Designing a nanobody against a dodecin domain-containing protein

The target was a dodecin domain-containing protein from Nitrospirota: MNHVSKIITLVGESPNSWVEATANLIKAAQTSLHGITRVRVVEFDVKLADEKIDTYRVKAEVSFRVEK

The starting binder was this nanobody, numbered sequentially along its chain: EVQLVESGGGVVQPGRSLRLSCAASGFTISDSYMHWVRQAPGKGLEWIGNINYEGITLYNPSLKSLVTISRDDSTNTLYLQMNSLRAEDTAIYYCARADEGTVGFSGDFDYWGKGTLVTVSS

In silico complex, binder last:
């Protein structure tokens, strides 16, 4: 009944918002990871191009269960 | 010096499969996040997926059923297997290296290959 949790760090991106960047990060993680239990945001930032916001970025730790 | 060289592109018929290769030199690919991205004619970059230090692969959800990323550490080579190709999969395909597990489109990778063209003709 015990499980091992593992953390990977990902950076999600969106041209529109940090909310969408977080969703994109989770959707990508779900393509291969099962048992995702927590997404702990570490940083929000924006990437600028030509002095305008180009990309919203979310760096987050994704916790998931690894069955042993 | 770091180099990434893609190969395996060409003209293929719809419905066929194709495997692309990315030969890396100047670094060990299992020590980096390695990515595949593509750019269709007249379009922005589209992230396909990545593979991390431990071999965990993540994908663009819209492409997950069509692609598989793998690597061969003994040959320092990254692979992209693509199945059931369609005309909309016509693009230049790039491999890229990053320090982070970026899942996105910004193209903010520290090294890029020259790209290999895949044309899917209907």
């Amino acid at each position: 009944m015990n499980h091992v949790s593992k953390i990977i760090t990902l950076v999600g991106e969106s041209p529109n918002s940090w909310v969408e960047a977080t969703a994109n990060l989770i959707k990508a993680a779900q393509t291969s990871l099962h048992g995702i239990t927590r997404v702990r945001v570490v940083e929000f930032d924006v990437k600028l191009a030509d002095e305008k916001i180009d990309t919203y970025r979310v760096k987050a730790e994704v916790s998931f269960r690894v069955e042993k | 010096e770091v180099q990434l060289v893609e190969s395996g592109g060409g003209v293929v018929q719809p419905g066929r499969s194709l495997r692309l290769s990315c030969a890396a030199s100047g670094f060990t690919i299992s020590d980096s996040y390695m990515h595949w991205v593509r750019q269709a004619p007249g379009k922005g970059l589209e992230w396909i997926g990545n593979i991390n230090y431990e071999g965990i692969t993540l994908y663009n959800p819209s492409l997950k059923s069509l692609v598989t990323i793998s690597r061969d550490d003994s040959t320092n080579t990254l692979y992209l297997q693509m199945n059931s190709l369609r005309a909309e999969d016509t693009a230049i395909y790039y491999c890229a290296r990053a320090d982070e597990g970026t899942v996105g489109f910004s193209g903010d990778f520290d090294y890029w290959g020259k790209g290999t063209l895949v044309t899917v003709s209907s």

All structures and binding outcomes were computed predictions, with nothing measured.

The first candidate, G104K+F105Y, pushed predicted binding far below that of the starting design, which remained the template, the best design so far. In the binder's CDR3 loop, Gly104 had grazed target Glu13, while Phe105 had hydrogen-bonded to it through the backbone and lain against target Glu13, Ser14, Pro15 and Thr55. The candidate could not be placed reliably, and neither change could be blamed alone.

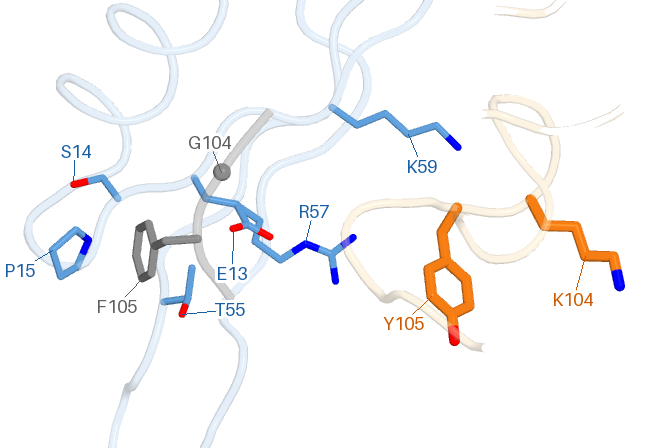
G104K+F105Y laid onto the template's pose near target Glu13, Ser14, Pro15 and Thr55, with old side chains gray, new ones orange and target residues blue. Throughout, dashed lines are the polar contacts of just the one model drawn; some don't hold up in repeat predictions, and the text doesn't count them.

Relative to the template, S106H made the predicted interaction weaker. Binder Ser106 had hydrogen-bonded to target Glu13 through its side chain, and to target Glu13 and Lys47 through its backbone. No trustworthy arrangement emerged with histidine, so the contacts left the loss unexplained. The change was dropped.

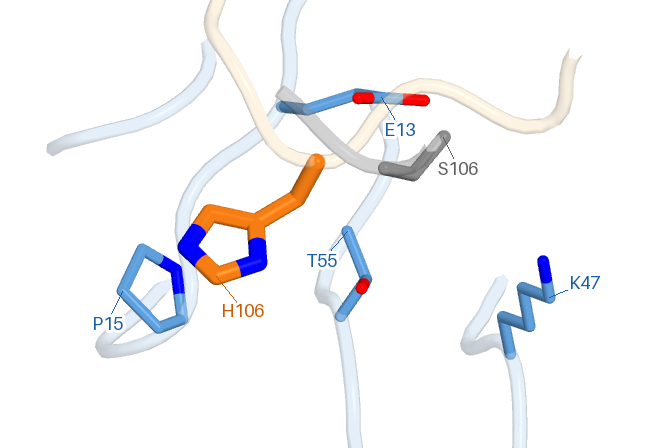
S106H beside target Glu13, Pro15, Lys47 and Thr55.

The Y59T+G101E candidate was compared with the template, and its computed binding was judged far worse. Binder Tyr59, in CDR2, had leaned on target Thr31 and hydrogen-bonded to it through the backbone, while binder Gly101 had paired backbone to backbone with target Val11. Adding a side chain at 101 may have disturbed that pairing, but the new pose was uncertain and the changes were not separated. Neither was kept.

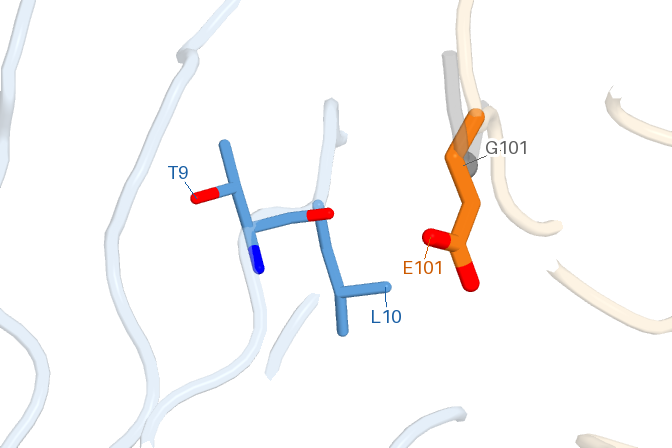
G101E beside target Thr9 and Leu10.

Following N52I+T102Y, the binder was predicted to bind more strongly. Binder Asn52 had only brushed target Ile8, whereas Ile52 packed against it, and binder residue 102 moved its contact from target Glu13 to Val11. Binder Val103 also gained target Leu10, although binder Phe105 stopped packing against target Glu13, Ser14 and Pro15. Better coverage of nonpolar side chains on the target's strand probably outweighed that loss. The pair shared the credit and became part of the template.

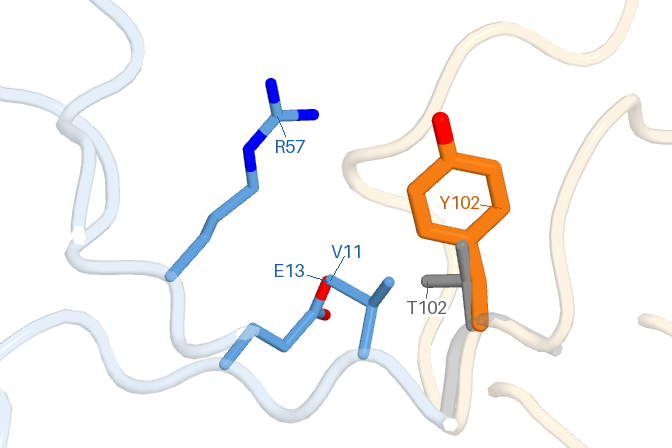
T102Y beside target Val11, Glu13 and Arg57.

Basically, E100K pushed modelled binding downward. Binder Glu100, originally paired with target Arg57, formed a salt bridge with target Lys59 in this template. Lysine preserved the packing against target Val11 but lost the bridge, and presumably brought like charges together. Glutamate stayed.

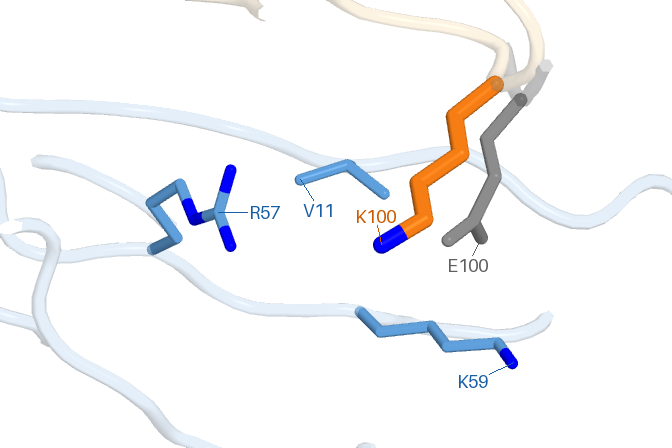
E100K near target Val11, Arg57 and Lys59.

Relative to the template, Y59N weakened the predicted interaction. Asparagine retained both the backbone hydrogen bond and the packing with target Thr31. Elsewhere, binder Leu58 and Pro61 gained contact with target Ala28, but binder Lys64 lost its hydrogen bond to the backbone of target Thr31, and binder Val103 lost target Leu25. These mixed shifts offered no clear cause. Tyrosine was retained.

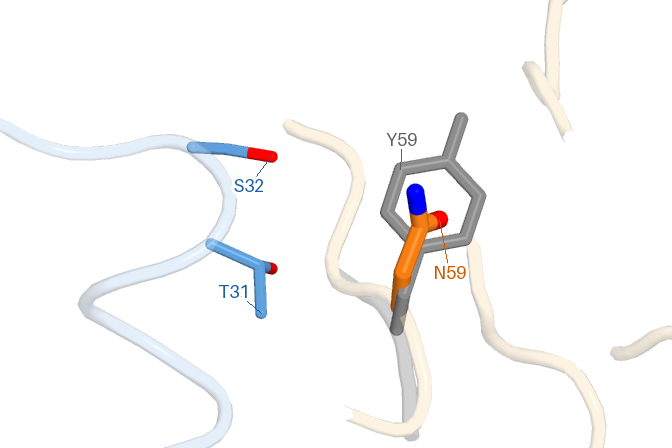
Y59N beside target Thr31 and Ser32.

When I56V+G101D was weighed against the template, its predicted binding came out far worse. Binder Ile56 had made only glancing contact with target Ile8, Leu33 and Phe64, while binder Gly101 had bonded to the backbone of target Val11. The candidate had no dependable pose and was discarded. Another large loss involving an acidic residue at 101 cast suspicion on that position, although a companion change again clouded the reading.

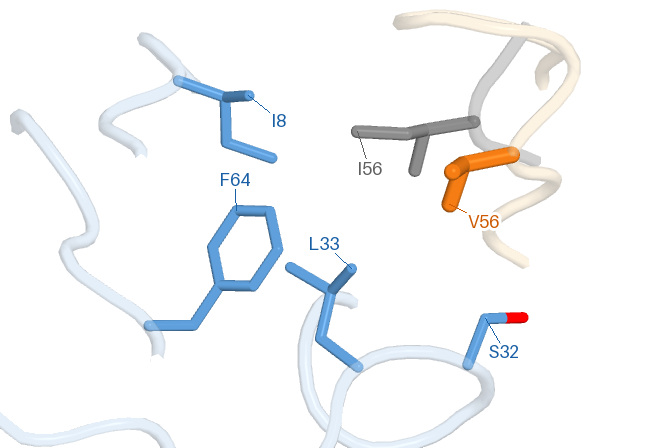
I56V among target Ile8, Ser32, Leu33 and Phe64.

Following E100P, the binder was expected to bind far more weakly. Binder Glu100 had rested on target Val11 and paired with target Lys59, and the proline version could not be positioned with confidence. Proline removed the charge and restricted the backbone, so it may also have distorted the adjoining stretch that paired with the target's strand. The template stood.

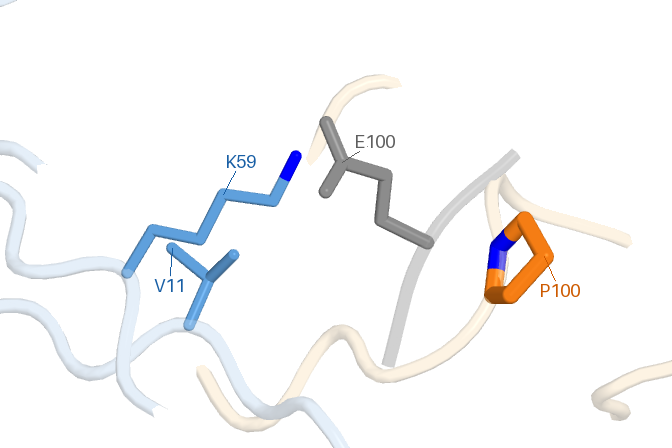
E100P near target Val11 and Lys59.

G107Y pushed computed binding downward. Binder Gly107 had lightly touched target Glu13, Lys47 and Arg57, and tyrosine found no lasting contact at all. The ring apparently offered nothing in return for the backbone freedom of glycine, and it was not adopted.

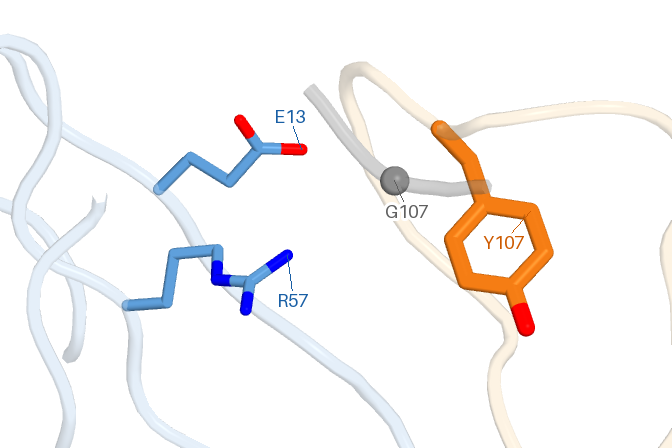
G107Y near target Glu13 and Arg57.

Relative to the template, V103R made the modelled interaction far weaker. Binder Val103 had nestled among target Leu10, Leu25 and Ala28, between strand and helix, while its backbone bonded to that of target Val11. No reliable pose was found with arginine, whose long, charged side chain was probably a poor match for this nonpolar site. Valine stayed.

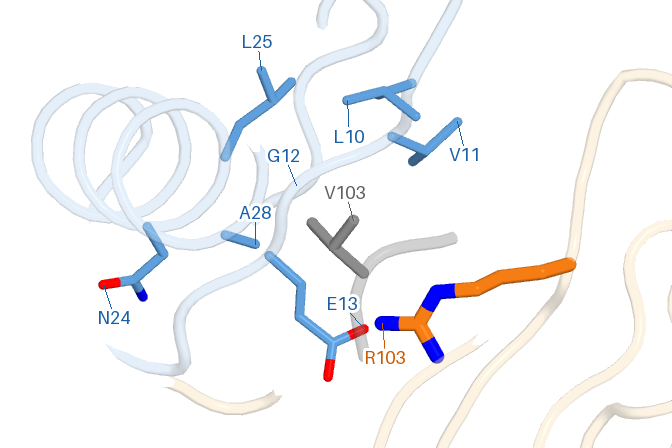
V103R laid onto the template's pose near target Leu10, Val11, Leu25 and Ala28.

S106H was tried again, now against the template carrying N52I+T102Y, and its predicted binding was judged better. Binder His106 preserved serine's hydrogen bonds to target Glu13 and Lys47 and its packing against target Thr55. It added a backbone hydrogen bond to target Arg57, side-chain hydrogen bonds to target Asp54 and Thr55, and packing against target Glu13. The larger polar ring seemed to reach more of this polar patch. Since the same change had hurt the starting design, the intervening pair had perhaps repositioned the loop to accommodate it. This candidate became the template.

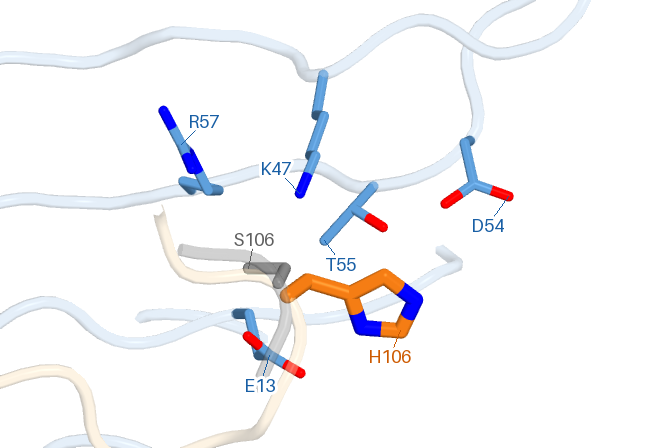
S106H among target Glu13, Lys47, Asp54, Thr55 and Arg57.

Following L58F+Y102N, the binder was predicted to bind much more weakly. Binder Leu58 had sat against target Leu10 and Ala29, and binder Tyr102 against target Val11. Phenylalanine may have crowded the helix, or asparagine may have covered the valine poorly, but the complex was too uncertain to tell. Both changes were dropped.

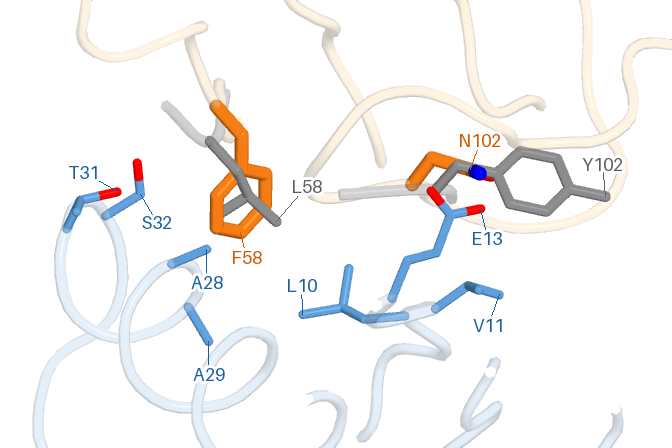
L58F+Y102N near target Leu10, Val11, Ala28 and Ala29.

E100R+G104R pushed predicted binding sharply downward. Binder Glu100 had packed against target Val11 and Lys59 and formed a salt bridge with the latter, while binder Gly104 had skimmed target Glu13. No convincing pose remained. Unfavorable positive charge would fit the earlier losses with lysine at these positions, though bulk at 104 could also have mattered. The template was unchanged.

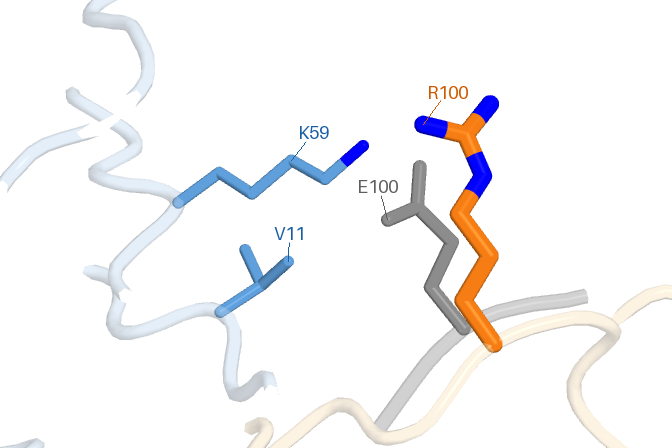
E100R near target Val11 and Lys59.

Relative to the template, L58I+F105P made the computed interaction stronger. Binder residue 58 kept target Ala29 and traded target Leu10 for Ala28 and Leu33, and binder Pro61 also reached that Ala28. Binder Pro105 only grazed target Glu13, giving up phenylalanine's backbone hydrogen bond. Binder Val103 lost target Leu25, and binder His106 lost its hydrogen bond to target Thr55. A better fit against the helix or a stiffer loop might have repaid those losses, but neither change was tested alone. Both entered the template.

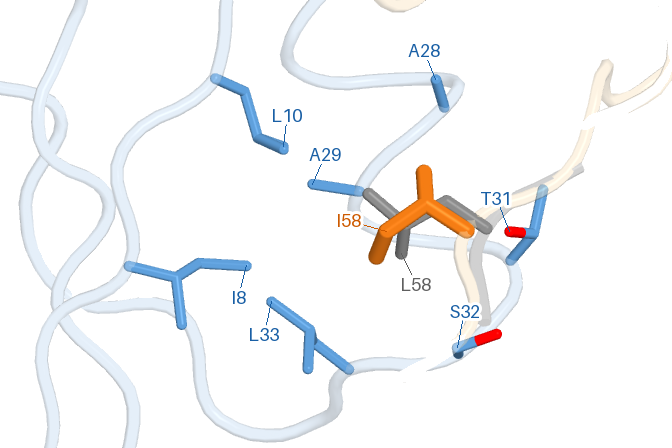
L58I among target Leu10, Ala28, Ala29 and Leu33.

The D99L candidate was set against the template, and its predicted binding was judged about equivalent. Neither aspartate nor leucine at binder position 99 held a steady contact with the target, which probably explained the indifference. Aspartate was kept.

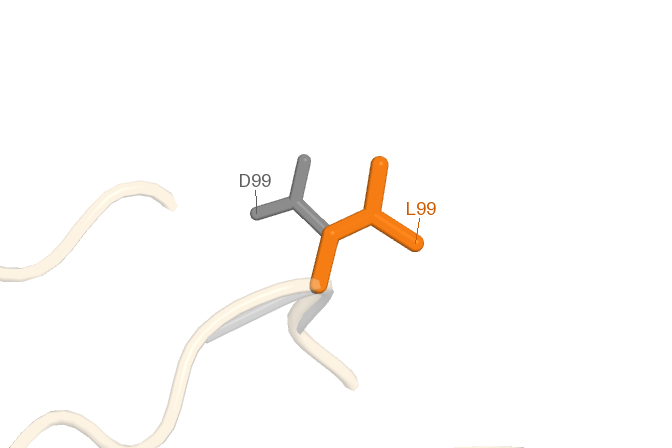
D99L, with no target residue close enough to be drawn.

Following Y102T+H106G, the binder was expected to bind far more weakly. Binder Thr102 packed against target Glu13 in place of Val11. Binder Gly106 retained backbone hydrogen bonds to target Glu13 and Lys47, but lost the one to target Arg57, along with histidine's side-chain contacts to target Glu13 and Thr55. A salt bridge from binder Glu100 to target Arg57 and a backbone hydrogen bond from binder Gly107 to target Glu13 appeared, evidently without compensating. The template kept its tyrosine and histidine.

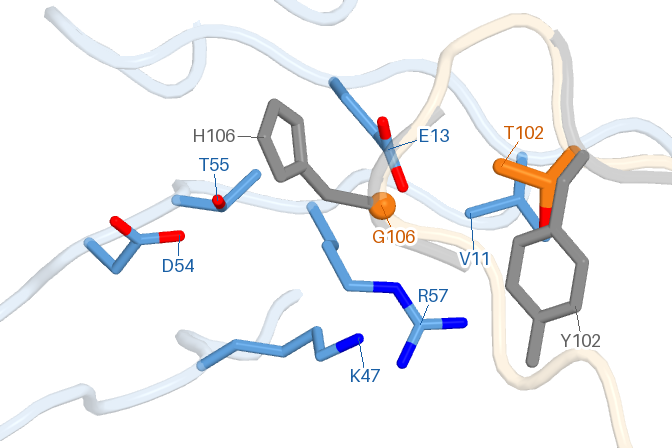
Y102T+H106G near target Val11, Glu13, Lys47, Thr55 and Arg57.

Basically, F109Y moved modelled binding nowhere. Binder residue 109 made no persistent target contact with either ring, so the added hydroxyl seemingly had no partner across the interface. The change was not carried forward.

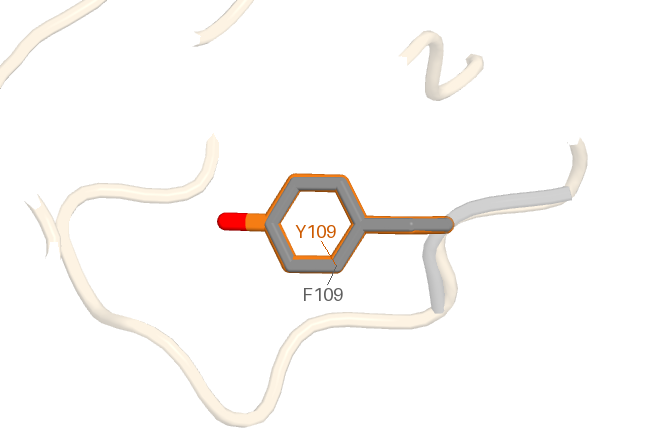
F109Y, with no target residue near enough to be shown.

The best design overall carried N52I+L58I+T102Y+F105P+S106H. Its interface was modelled with confidence, and it was predicted to bind far better than the start. Its sequence was: EVQLVESGGGVVQPGRSLRLSCAASGFTISDSYMHWVRQAPGKGLEWIGNIIYEGITIYNPSLKSLVTISRDDSTNTLYLQMNSLRAEDTAIYYCARADEGYVGPHGDFDYWGKGTLVTVSS

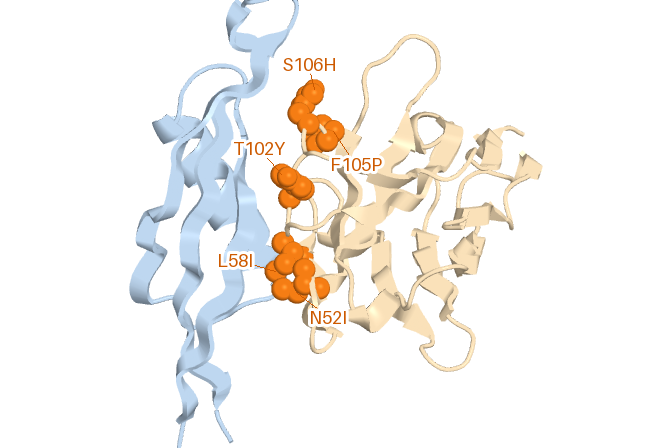
The whole final complex, with the target pale blue, the binder pale orange and side chains that differed from the start as orange spheres.

Taken together, the predictions favored a binder that paired its CDR3 backbone with the target's strand and covered the nonpolar surface around it. Binder Gly101 and Val103 supplied the pairing with target Val11, and the compact, hydrophobic side chain at 103 met target Leu10 and Ala28. Binder Ile52 and Ile56 covered target Ile8, the ring of binder Tyr102 covered target Val11, and aliphatic binder Ile58 met target Ala28, Ala29 and Leu33, although the gains at 52, 58 and 102 all came from paired changes. Binder Thr57, Tyr59, Pro61 and Lys64 lined the helix around target Thr31 and Ser32, with tyrosine preferred to asparagine at 59.

On the polar side, the favored design placed acidic binder Glu100 opposite target Lys59, and binder Asp108 opposite target Lys47 and Arg57. Histidine suited binder position 106, but only once N52I+T102Y was present. The predictions argued against lysine or proline at binder position 100, arginine at 103 and tyrosine at 107. Less certainly, because the changes came in pairs, they also argued against acidic residues at 101, basic residues at 104 and phenylalanine at 58.